Side-chain changes in a minibinder against a BRCT domain-containing protein

A tryptophan stands out on one helix of the target, a BRCT domain-containing protein from Flavobacteriaceae, offering its broad ring to a helical minibinder of 65 residues.

Target sequence: MALSEKLIRILRSNTILSELELNDLSERQGWDIVYRLKPKAELKIEICFTGFSPTEKILLTKLAEENNFHIAKSITVNLNFLCCGENAGPSKMKKAEEQNVISLSAEEFRNLITTGEIPQNTYR

Starting binder: MSLRRRARRFIRRYGRYLELFRRLYGFSEEALFDILEAAEENEAAFEALQRAMSEFLDRLFGRRQ

That tryptophan is W31, and the binder initially covers it with I35, A38, A45 and A48. All structures and binding outcomes here are computed, and none has been measured. Each design makes one or two changes to the parent, meaning the best binder so far.

1. The binder's D34, in helix 3, rests against target K6 and forms a salt bridge with R9. Say we introduce D34P: gain, loss, or no real change in binding? A predicted loss, so the parent stays. No reliable structure emerges to show new contacts. Proline cannot form the salt bridge and lacks the backbone NH that a helix needs, and either could be responsible.

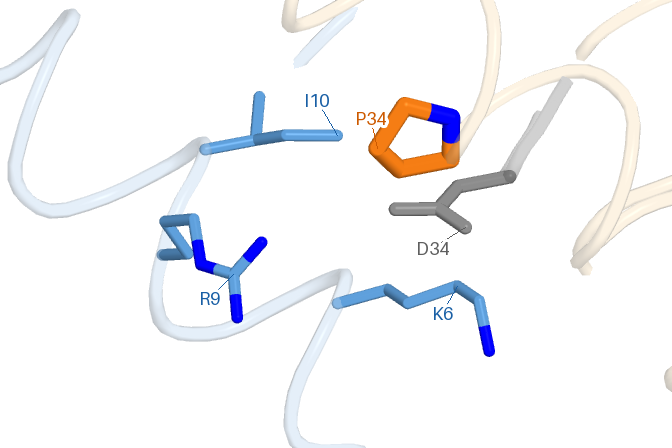
D34P beside target K6, R9 and I10, with the old side chain in gray, the new one in orange and target residues in blue. Each close-up shows one of several predicted models, with close polar atoms joined by dashes; the description keeps to bonds found in a majority of the models.

2. Binder L20 touches target N80, F81 and I102, while binder E47 pairs with target R28. What is the impact of L20F/E47D on binding strength? It is predicted to be about the same, and neither change is kept. F20 meets target I45 and N80, and D47 preserves the salt bridge, though some packing on target I118 and W31 disappears. The larger ring seems only to trade contacts.

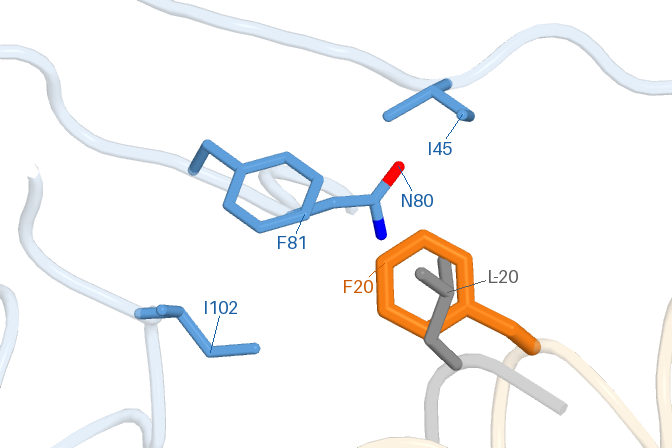
L20F among target I45, N80, F81 and I102.

3. In helix 4, binder F61 lies against target F69, L112 and G116. Would you classify binding with F61W as increased, decreased or unchanged? Essentially unchanged in the prediction, so F61 remains. The modelled placement is too uncertain to tell whether tryptophan fits the same patch.

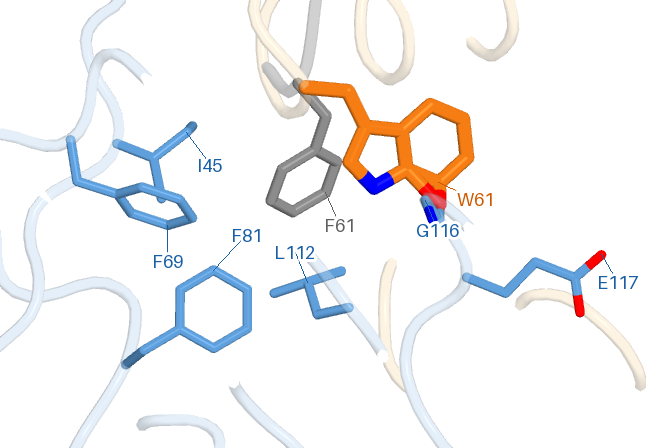
F61W with target F69, F81, L112 and G116.

4. Binder R16 touches target I102 and hydrogen-bonds to the S103 backbone, and binder N42 hydrogen-bonds to target E27. True or false: with R16V/N42D, the binder no longer binds as well as the parent? False; it is expected to bind about as well, and the parent is retained. V16 contacts target I102 and I118, while D42 puts a negative charge near target E27. Hydrophobic packing may offset repulsion, or both effects may be small.

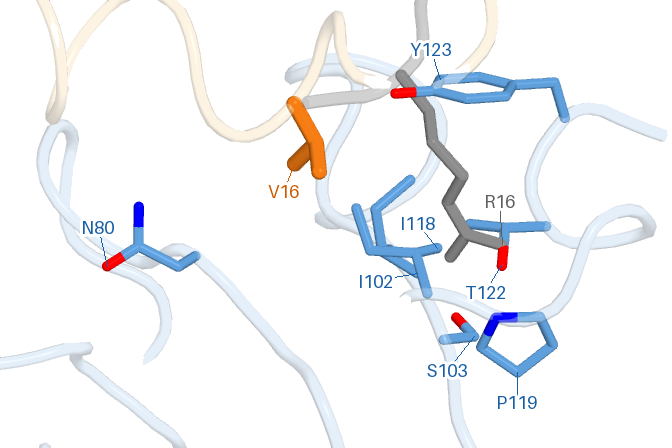
R16V near target I102, S103 and I118.

5. Binder A31, in helix 3, only grazes target I10. How would binding shift with A31E? It is predicted to strengthen, and this design becomes the parent. E31 hydrogen-bonds to target N14 and forms a salt bridge with K38, while binder Y17 picks up target P119. Glutamate probably helps by reaching polar partners that alanine cannot use.

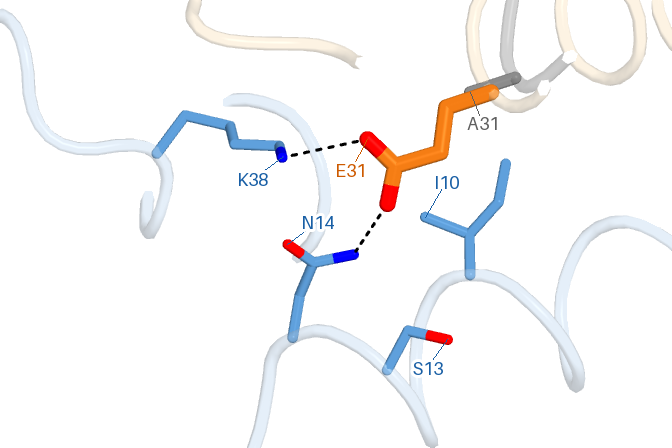
A31E with target I10, S13, N14 and K38.

6. Binder R59, in helix 4, leans on target K40. Say we make R59L: gain, loss, or no real change? A computed gain, and the change is carried forward. L59 still lies against K40, while binder Y17 lets go of target P119. Leucine may suit the lysine's hydrocarbon stem without bringing a like charge, at least in this parent, but the contacts offer little explanation.

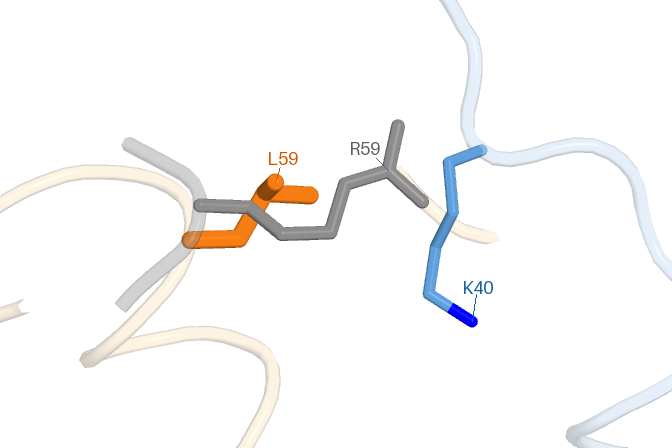
R59L next to target K40.

7. Binder L24, in helix 2, contacts target L43. What does L24Y do to binding strength? Predicted strength is largely unaffected, so the parent stands. Y24 keeps L43, adds target K40 and makes a backbone hydrogen bond with A41. Elsewhere, binder R12 leaves target Y123 and binder I35 leaves target Y35, which may cancel the benefit.

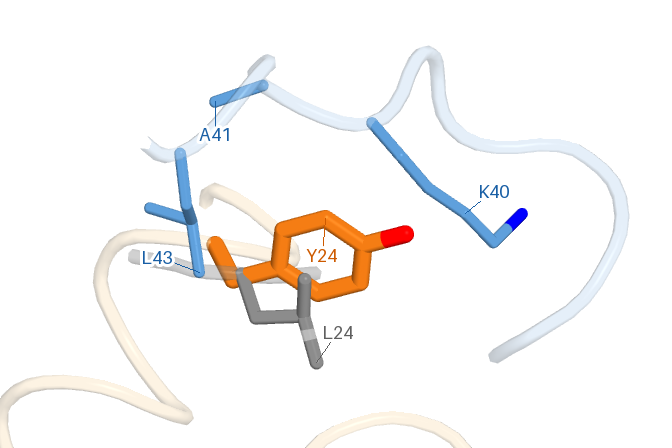
L24Y beside target K40, A41 and L43.

8. Binder Y17, in helix 2, sits against target I102 and I118. Is binding increased, decreased or unchanged by Y17M? Increased, according to the prediction, giving a new parent. M17 contacts target F81, L112 and I118, and binder Y14 now reaches target G116 and E117. A flexible, nonpolar chain plausibly fits this hydrophobic patch better than a rigid ring bearing a hydroxyl.

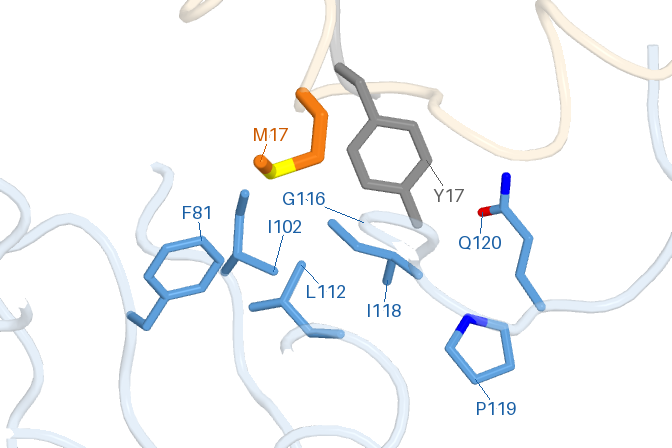
Y17M among target F81, I102, L112 and I118.

9. Binder Y25, in helix 2, lies on target Y35 and K40, and binder A44 touches target E27. True or false: Y25P/A44E binds less well than the parent? True, by a large predicted margin, and both changes are dropped. P25 merely brushes target K38, E44 contacts target E27 and R28, and binder L24 loses its backbone bond to target A41. Replacing a packed ring with a helix breaker is a likely cause, although A44E may contribute.

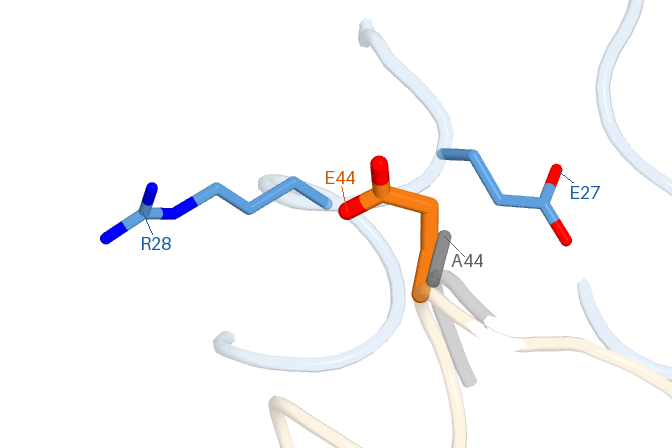
A44E near target E27 and R28, with the old binder laid onto the new pose.

10. Binder Y14 touches target G116 and E117, whereas binder F33 has no lasting contact with the target. How would binding shift with Y14H/F33E? It is expected to strengthen, and both changes enter the parent. H14 stays on E117, and E33 forms a salt bridge with target R124. That pairing may explain the gain, but the changes are not tested separately. Binder E31 loses its bridge to target K38, suggesting that this bridge is dispensable.

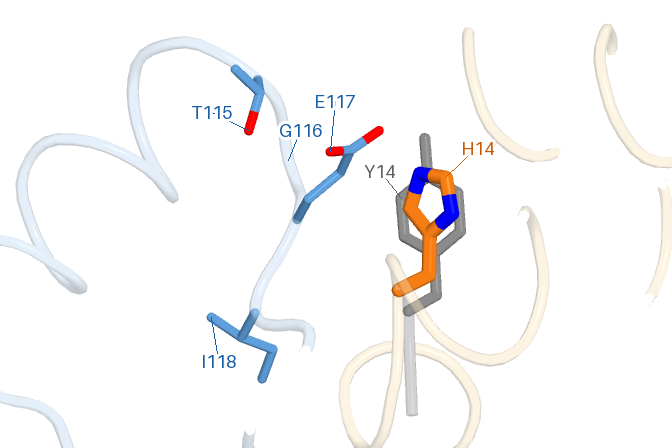
Y14H beside target T115, G116, E117 and I118.

11. Binder L36, in helix 3, rests on target Y123, and binder E47 now has no stable target partner. Say we build in L36I/E47D: gain, loss, or no real change? A large predicted loss, so the parent stays. Neither new residue holds a target contact, and binder H14 and R16 lose target E117 and N121, respectively. Isoleucine branches nearer the backbone and may be the wrong shape to reach Y123. E47D is tolerated in design 2, which points toward L36I without isolating it.

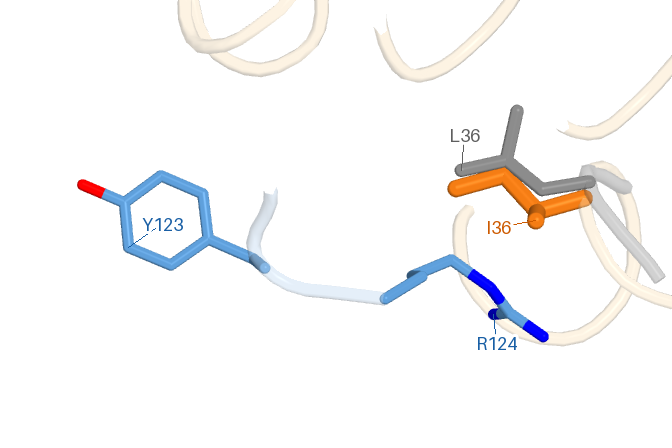
L36I with target Y123 and R124.

12. Binder R13 lies along target E117 and shares a backbone hydrogen bond with I118, while the backbone of binder G26, in a loop, bonds to target K38. What is the impact of R13H/G26Q? Computed binding strength falls sharply, and the pair is discarded. H13 hydrogen-bonds to E117 but loses I118. Q26 keeps K38 and adds target P39 and A41. The lost backbone pairing, or strain in a loop deprived of glycine, could outweigh those additions.

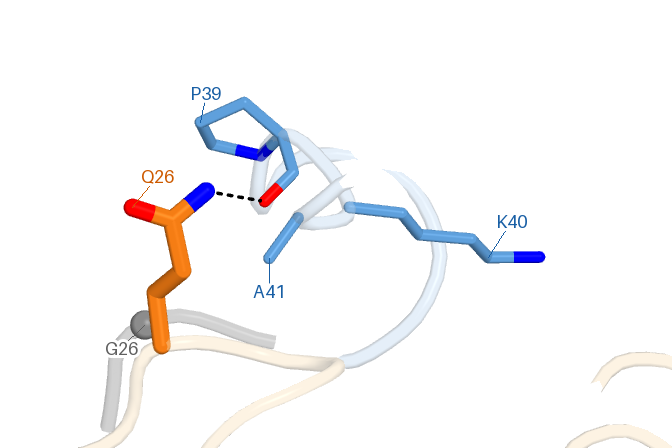
G26Q near target P39, K40 and A41.

13. Binder L24 now touches target K40 and L43 and bonds to the A41 backbone, and binder L59 also touches K40. Does L24Y/L59R leave binding increased, decreased or unchanged? Predicted binding is increased, and this becomes the parent. Y24 retains K40 and A41, while R59 only skims target E42 and N68. Binder R16 gains a hydrogen bond to target N100, and binder L20 reaches target I45. Since L24Y alone is neutral in design 7 and L59R reverses design 6, the benefit probably depends on the surrounding sequence.

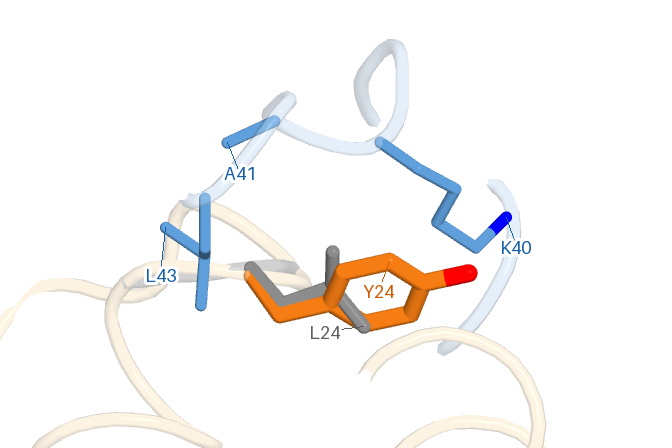
L24Y with target K40, A41 and L43.

14. Binder R12 scarcely reaches target P119, while binder F61 nestles against target F69, L112 and I113. True or false: with R12F/F61Y, binding falls below the parent's? True; it is modelled as far weaker, and neither change is kept. F12 contacts target P119 and Q120, and binder R16 swaps hydrogen-bond partners. Y61 keeps I113 but leaves F69 and L112 for target N67. The hydroxyl may be unwelcome in that nonpolar patch, or the rearrangement around F12 may be costly.

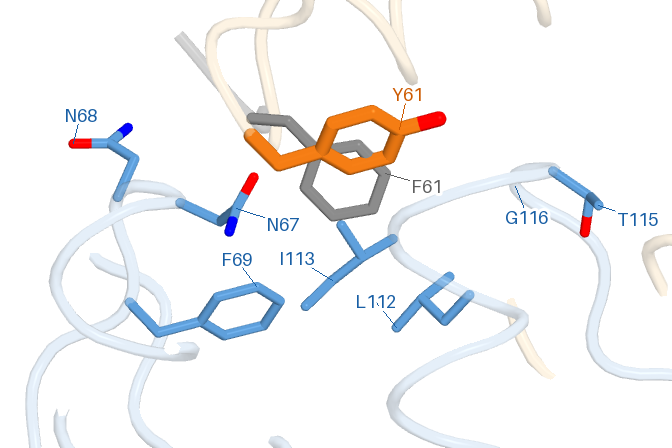
F61Y among target N67, F69, L112 and I113.

15. Binder R51, in helix 4, forms a salt bridge with target D32 but sits near the positive charge of target R28. How would binding shift with R51M? It is predicted to stay about level, so R51 remains. M51 makes only glancing contact with R28, which binder A44 and A48 now touch. Removing an attraction and a repulsion together may leave the balance intact.

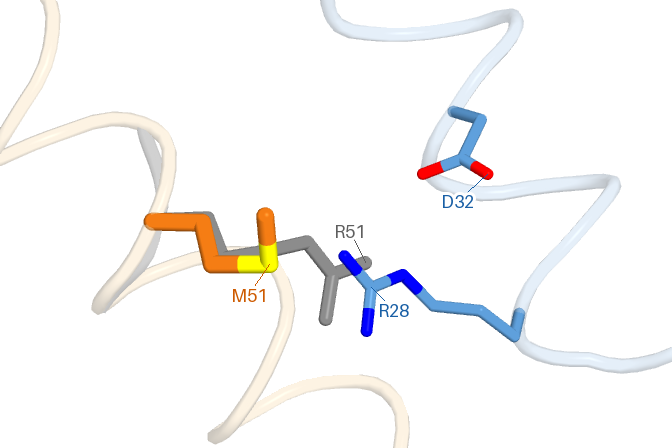
R51M beside target R28 and D32.

16. Binder L32, in helix 3, lies against target Y123. Say we introduce L32K: gain, loss, or no real change? A loss in predicted binding, and the parent is kept. K32 finds no steady target partner, and binder R16 loses its hydrogen bonds to target N100 and N121. A charged chain is probably a poor substitute for leucine against this ring.

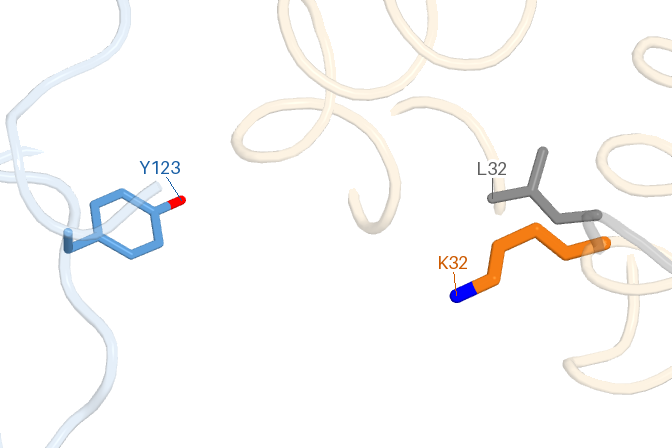
L32K next to target Y123.

The best overall is design 13, which is predicted to bind far better than the start and has a confidently modelled interface. It carries Y14H/M17 in helices 1 and 2 as part of the full set Y14H/Y17M/L24Y/A31E/F33E, with position 59 back to arginine.

Final binder: MSLRRRARRFIRRHGRMLELFRRYYGFSEEELEDILEAAEENEAAFEALQRAMSEFLDRLFGRRQ

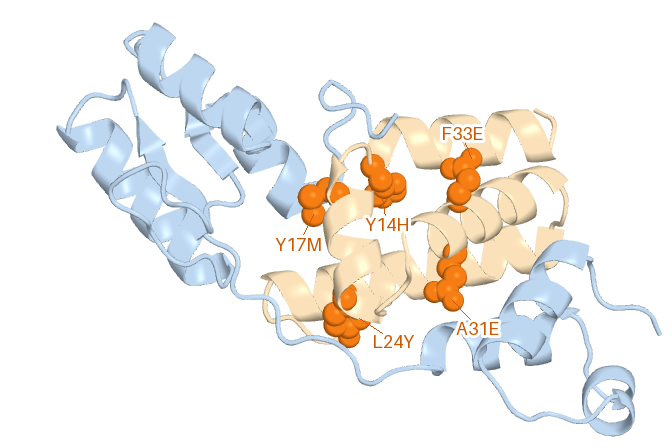
The whole final complex, with the target in pale blue, the binder in pale orange and side chains that differ from the start as orange spheres.

For this target, the predictions favor nonpolar side chains shaped to each hydrophobic patch. Binder M17 suits target F81, L112 and I118, binder F61 covers target F69, L112 and I113, and binder L32 and L36 hold target Y123. Target W31 meets binder I35 and a set of small alanines, none of them varied here, while target Y35 meets the binder's aromatic F21, Y25 and F27.

Around these patches, the predictions favor acidic binder residues: E31 for target N14, E33 for target R124, and D34 for target R9. The best design also keeps backbone hydrogen bonds through binder positions 13, 16, 24 and 26. Binder position 51 appears tolerant, and preferences at 24 and 59 seem to depend on context.

The modelled outcomes argue against proline in the contacting helices and lysine at binder position 32. Less certainly, because they come in pairs, the changes L36I, F61Y, R12F, R13H and G26Q are also best avoided. Added contacts alone do not ensure stronger predicted binding, so weigh each change by what it disturbs as well.